# Nanobody recognition of Arabidopsis IPSP

The target is the metal-independent phosphoserine phosphatase (IPSP) of Arabidopsis thaliana.

Target sequence: MGHEWIDAEREFKWSEDVKVESEVTEIVLVRHGETTWNAAGRIQGQIESDLNEVGLKQAVAIAERLGKEERPVAVYSSDLKRAKDTALMIAKTCFCPEVIEVPDLKERHVGSLQGLYWKEGAEKEPEAYSAFFSSQNDLEIPGGGESFDQLADRSMDALEQIAKKHKGERVIVVTHGGVLRAIYLRITQASSAGKLLNASVNVVHLRDQKWIIDSWSDVSHLSSVGFLQRGFDGDAKP

Starting nanobody, numbered sequentially along the chain: EVQLVESGGGVVQPGGSLRLSCAASGFTFSDYALYWYRQAAGIERELIARIYRGGSTNYVDSVKGRFTISRDNSENTMYLQMNSLRAEDTGLYYCAKESYRVYDSSGHTLEYFDYWGQGTLVTVSS

Computed backbone of the complex, before any changes:
Amino acid sequence: MGHEWIDAEREFKWSEDVKVESEVTEIVLVRHGETTWNAAGRIQGQIESDLNEVGLKQAVAIAERLGKEERPVAVYSSDLKRAKDTALMIAKTCFCPEVIEVPDLKERHVGSLQGLYWKEGAEKEPEAYSAFFSSQNDLEIPGGGESFDQLADRSMDALEQIAKKHKGERVIVVTHGGVLRAIYLRITQASSAGKLLNASVNVVHLRDQKWIIDSWSDVSHLSSVGFLQRGFDGDAKP
Amino acid sequence: EVQLVESGGGVVQPGGSLRLSCAASGFTFSDYALYWYRQAAGIERELIARIYRGGSTNYVDSVKGRFTISRDNSENTMYLQMNSLRAEDTGLYYCAKESYRVYDSSGHTLEYFDYWGQGTLVTVSS
């Protein structure tokens, strides 16, 4: 028998005696640093791609910024390496002893588009390409891909579970552009989340069972390092 | 202690149906995504269906429209309804729960879990 699995209900109780019913739970959502496939304009989805040199510098910049802010009580990451590597830099700099994996925060499975360059998607996989940009939220992407609703349901469930464990506390969560878009759209009911930039910081609050966007797509920490201007753009555009 | 126990496998003719069950214990069932995998002889296990904690489902193309994953959180049980079975569906069927790791800040795994059931055999033959 392998290692005993530790329950996802494992709690960090650094600040239990400061919890108040009216206090704000702050979740700092980070899109992972730039990867080699981001720079190449290549569709990752759930395919692994490493942080490139810029992405590593971005992770340092994020970590330094967050290290100067209120110390988080926990650092969470999707199970994809690009998110984990960004989260590890943050945890080290913020003196968080652990990074907790959250598989439900992995990027959207985008089916047969995975591995293609964005510029060739419409030609090589027209049905999958059309499905990815469709406004039909229950439409699954051909090739085992997820619909928007499937992505958004698991993303919000993960966010809610993290928030329940950290009432009145501040945590860091490293994830992906598609997940961030889904969270934004579910919280705001907007028609677009805008561009979701590599290494952006996106802050949400939970107060009195209501989610509030505090700030979104903040890249102010990247002025000297830089970032890809195109970002993640899952919205349909003419 | 986490336990996942599959049942419901058997021999069925092409075009037939089976319903698999996965009885779970040792964890808060409703908090986890759950998975069905299958393994044909001589081939790696493949993920075929998953159900997220919020109830959304996802399937590989080869079973979409024929298989339905579901869960009953009050009974700590996951199901796989398999319809229109084909010879290529023959294999061992495993349930699994969402695994995860906890790392130290240097990236070393502190804790790790990867739970699978024993499998239940499905044979589709005339």

All structures here are predictions, and every change in binding is computed from them rather than measured.

Step 1. The starting nanobody receives S99R, L110T and Y112S in CDR3. S99 grazes target E101 and P103, L110 rests against target E98, and Y112 has no lasting contact. The combination is predicted to be strongly deleterious and is dropped. No reliable binding orientation emerges, so contacts cannot identify the mutation responsible.

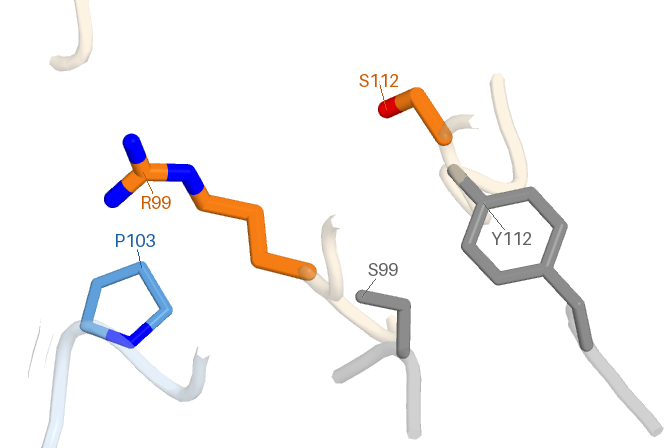
S99R and Y112S near target P103, with the old binder overlaid on the new pose, old side chains in gray, new ones in orange and the target in blue. In every panel, a dashed line is a polar contact in that particular model; the description keeps to bonds found in a majority of the models.

Step 2. R50S in CDR2 is paired with Y112T. R50 lies near the like charge of target K106, while Y112 has no steady partner. The calculation favors the pair, and this design becomes the current lead. Neither new residue holds a contact, but the nanobody shifts: its Y32 meets target Q161, its Y35 and Y52 engage target D104, and its E98 escapes that aspartate's negative charge. Relief of repulsion is a plausible cause, although the mutations are not tested separately.

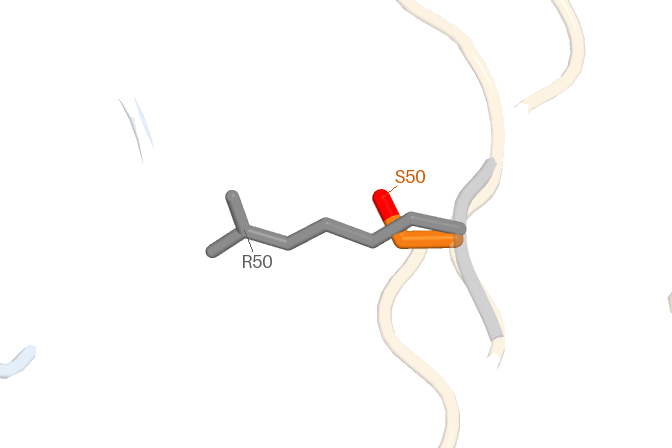
R50S, with the old binder overlaid on the new pose and no target residue near enough to draw.

Step 3. S105E replaces a CDR3 serine that touches target A91 and shares a backbone hydrogen bond with target P97. The mutation is predicted to be neutral and is not kept. The glutamate loses both contacts, while binder Y100 gains others with target V102 and K165, perhaps in compensation.

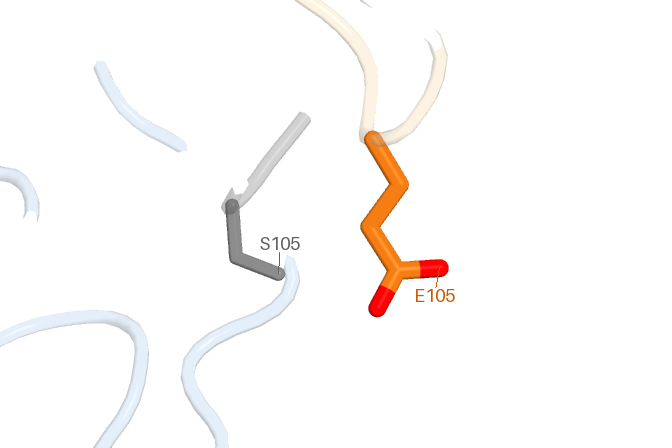
S105E, with the old binder overlaid on the new pose and no target residue within drawing range.

Step 4. S50R, S99R and T112Y are made together. Of the outgoing residues, only S99 even brushes the target, at E101 and P103. The set is strongly disfavored by the calculation, and the current lead stands. No dependable pose is found. This variant is simply the starting nanobody plus S99R, which implicates R99 in that background. As in step 1, arginines at both 50 and 99 may bring too much positive charge near target K106.

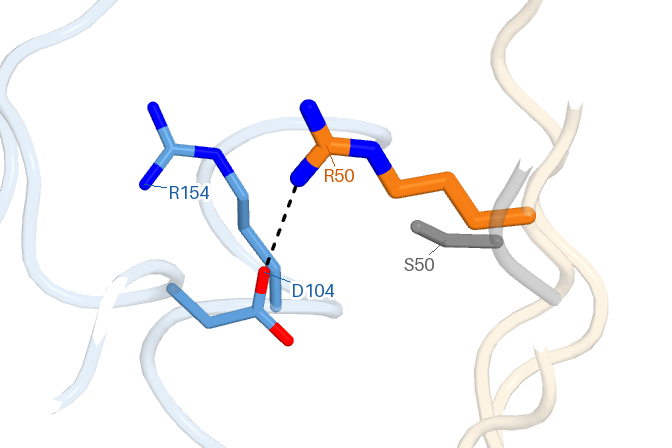
S50R with target D104 and R154.

Step 5. V102R and Y103H alter neighbors in CDR3. V102 lies against target E98, while Y103 hydrogen-bonds to target K84 and E101 and pairs with the backbone of target V99. The mutations are predicted to stabilize the complex, and both enter the current lead. R102 forms a salt bridge with target E98 and touches target I100, while H103 keeps the bonds to V99 and E101. Giving an acidic side chain a positive partner probably supplies the gain.

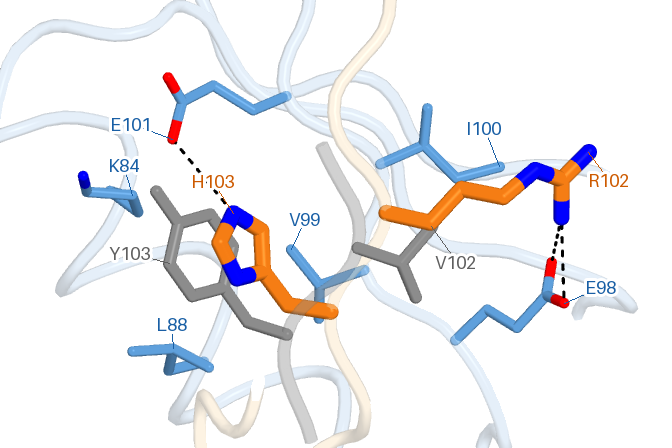
V102R and Y103H with target K84, L88 and E98 through E101.

Step 6. H103Y restores tyrosine where histidine bonds to target V99 and E101. The calculation is indifferent, so H103 stays. Tyrosine retains the backbone bond and lies against target K84, L88, V99 and E101. Either ring apparently serves, which points to R102 as the useful mutation in step 5.

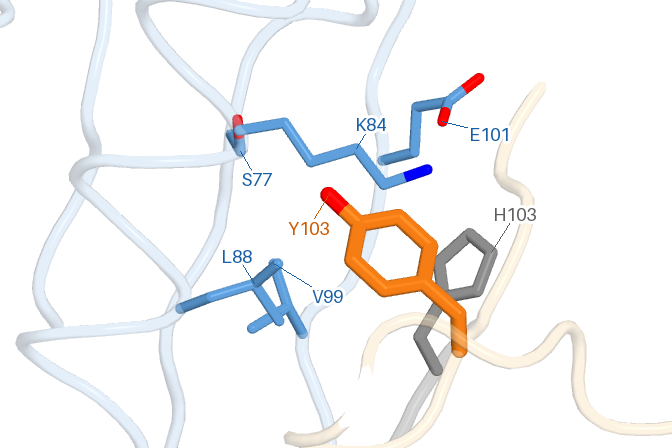
H103Y with target S77, K84, L88, V99 and E101.

Step 7. S105E is tried in the current lead, where the serine nestles against target A91 and K92. It is predicted to be deleterious, though with some doubt, and is set aside. Glutamate keeps those contacts and adds a backbone bond to target P97, while CDR2 trades some packing for a salt bridge. These mixed changes offer no clear explanation.

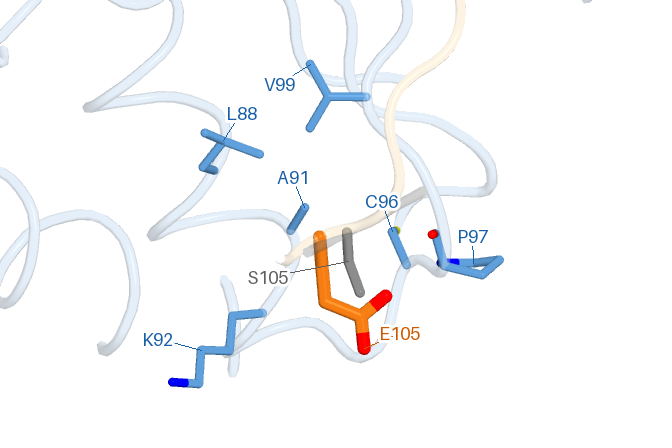
S105E with target L88, A91, K92, C96, P97 and V99.

Step 8. S99R is combined with H103Y. S99 only skims target E101, P103 and D104, and H103 bonds to target V99 and E101. The predicted effect is neutral, and neither is retained. R99 contacts target P103 and forms a salt bridge with D104, but also approaches K106; Y103 preserves the histidine's bonds. R99 may be tolerated here because binder position 50 is no longer positive.

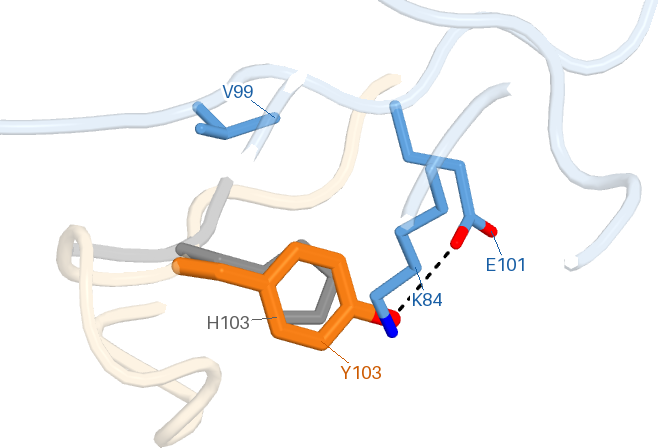
H103Y with target K84, V99 and E101.

Step 9. S99R alone replaces the same loosely engaged serine. The calculation neither favors nor disfavors it, leaving the current lead unchanged. Arginine again reaches target P103 and D104, with K106 close by. Attraction to the aspartate may be offset by repulsion from the lysine and the cost of stripping water from charged groups.

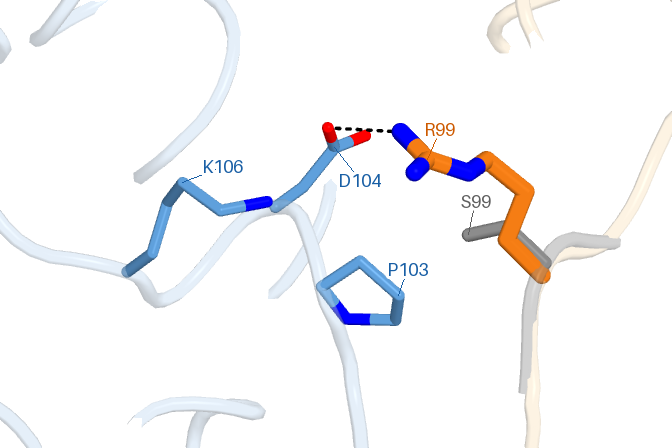
S99R with target P103, D104 and K106.

Step 10. Y100V shrinks a CDR3 residue that spans target I100, V102 and K165. It is predicted to be slightly beneficial and joins the current lead. Valine keeps only the contact with I100, and binder R102 now lies near the like charge of target K165. The contacts do not explain the gain, though valine's preference for extended backbones may suit a segment that pairs with a target strand.

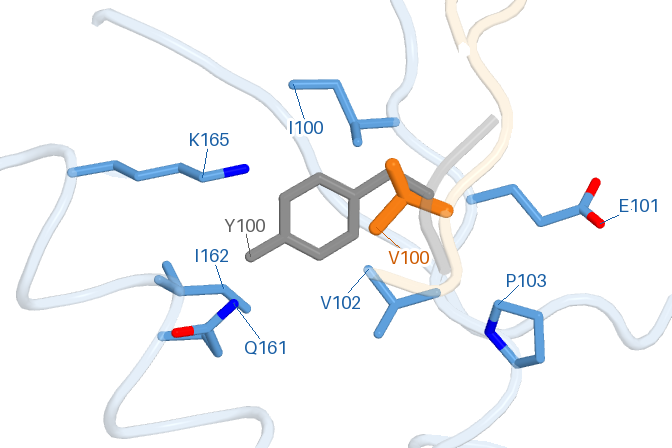
Y100V with target I100 through P103, Q161, I162 and K165.

Step 11. G54D in CDR2 accompanies V100K. G54 makes glancing contact with target D153, and V100 sits against target I100. The pair is predicted to destabilize the complex greatly and is discarded. The nanobody adopts a different pose, with D54 against target K165 and K100 in a salt bridge with target E23. In the former pose, aspartate would presumably face another acid and lysine a nonpolar patch, so either could be responsible.

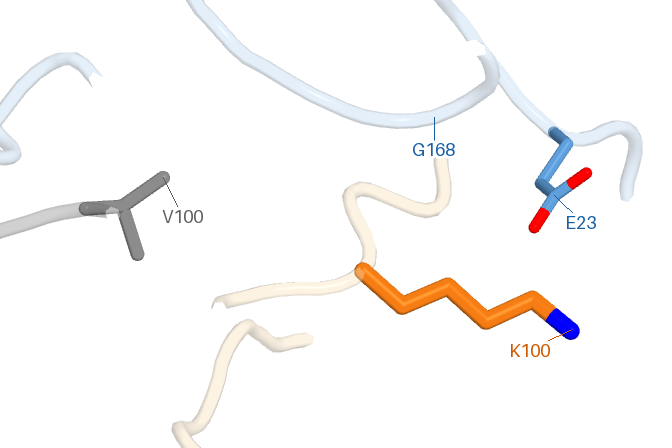
V100K with target E23 and G168, the old binder overlaid on the new pose.

Step 12. V100W and R102V replace the valine touching target I100 and the arginine paired with target E98. The calculation disfavors this variant, and the current lead holds. Tryptophan spreads across target Y76, I100, V102, Q161, I162 and K165, while binder V102 touches target E98 without matching its charge. The broader packing seems unable to repay the lost salt bridge.

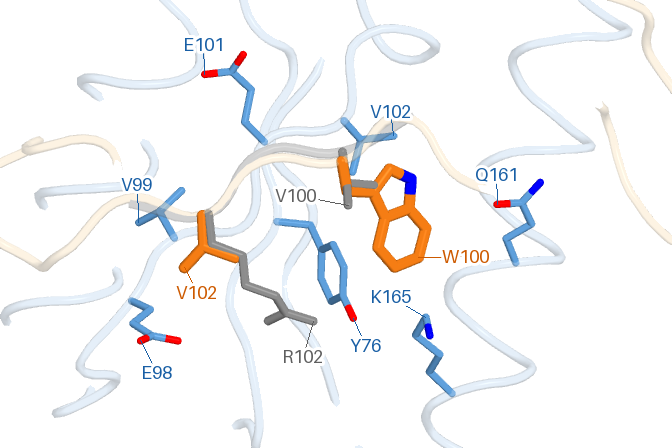
V100W and R102V with target Y76, E98, V99, E101, V102, Q161 and K165.

Step 13. V100W is made with S106T and H108K, all in CDR3. V100 contacts target I100, S106 grazes target L88, and H108 has no steady partner. Together they are predicted to be neutral, and none is adopted. Tryptophan covers the same broad patch, T106 and K108 add no contacts, and binder R53 loses contacts with target D157 while gaining a salt bridge to E160. With R102 present, bulk at position 100 appears tolerated but unrewarded.

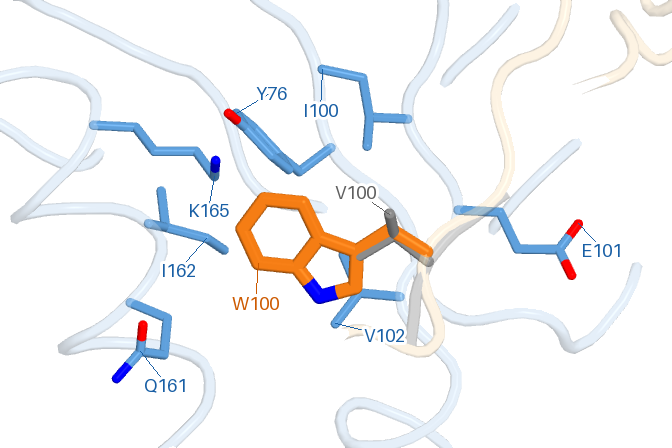
V100W with target Y76, I100, E101, V102, Q161, I162 and K165.

Step 14. R102V alone replaces the arginine that pairs with target E98 and lies near target K165. The mutation is predicted to destabilize the complex and is rejected. Valine still touches E98, but the salt bridge is gone, as is a bond from binder D31 to target K164. The ion pair evidently outweighs any repulsion from K165, and its loss could also account for step 12.

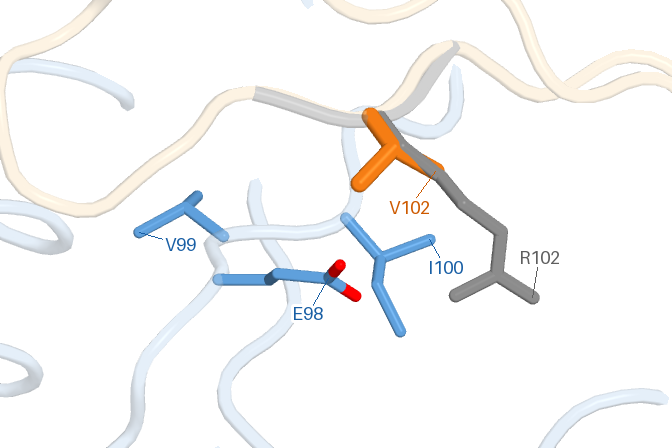
R102V with target E98, V99 and I100.

The best design is the lead from step 10. It carries R50S, Y100V, V102R, Y103H and Y112T, and the calculation strongly favors it over the starting nanobody, with moderate confidence in the modelled interface.

Final sequence: EVQLVESGGGVVQPGGSLRLSCAASGFTFSDYALYWYRQAAGIERELIASIYRGGSTNYVDSVKGRFTISRDNSENTMYLQMNSLRAEDTGLYYCAKESVRRHDSSGHTLETFDYWGQGTLVTVSS

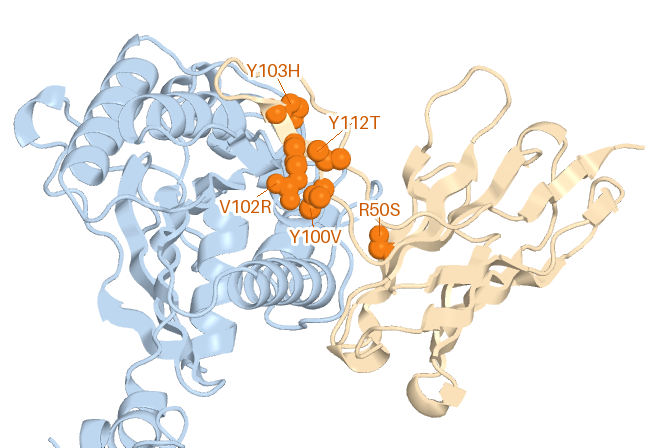
The final complex, with the target in pale blue, the nanobody in pale orange and the mutated side chains as orange spheres.

The predictions favor a binder whose CDR3 runs along the target's strand, with R101, H103 and S105 making backbone bonds to target E101, V99 and P97. The clearest side-chain preference is for arginine at binder position 102, facing target E98. Position 103 accepts histidine or tyrosine, position 100 suits a hydrophobic residue, with valine slightly ahead of tyrosine, and serine suffices at 99 and 105. A second surface, never mutated here, sets binder Y35 and Y52 against target D104, and binder Y32, R53 and S56 along the target helix spanning Q150 to Q161.

The calculation also favors a small, neutral residue at binder position 50, judged only alongside threonine at 112. It argues against arginines at both 50 and 99, against combining aspartate at 54 with lysine at 100 and, less firmly, against glutamate at 105. Extra contacts alone do not assure a predicted gain, and an added charge appears to help only where its surroundings suit it.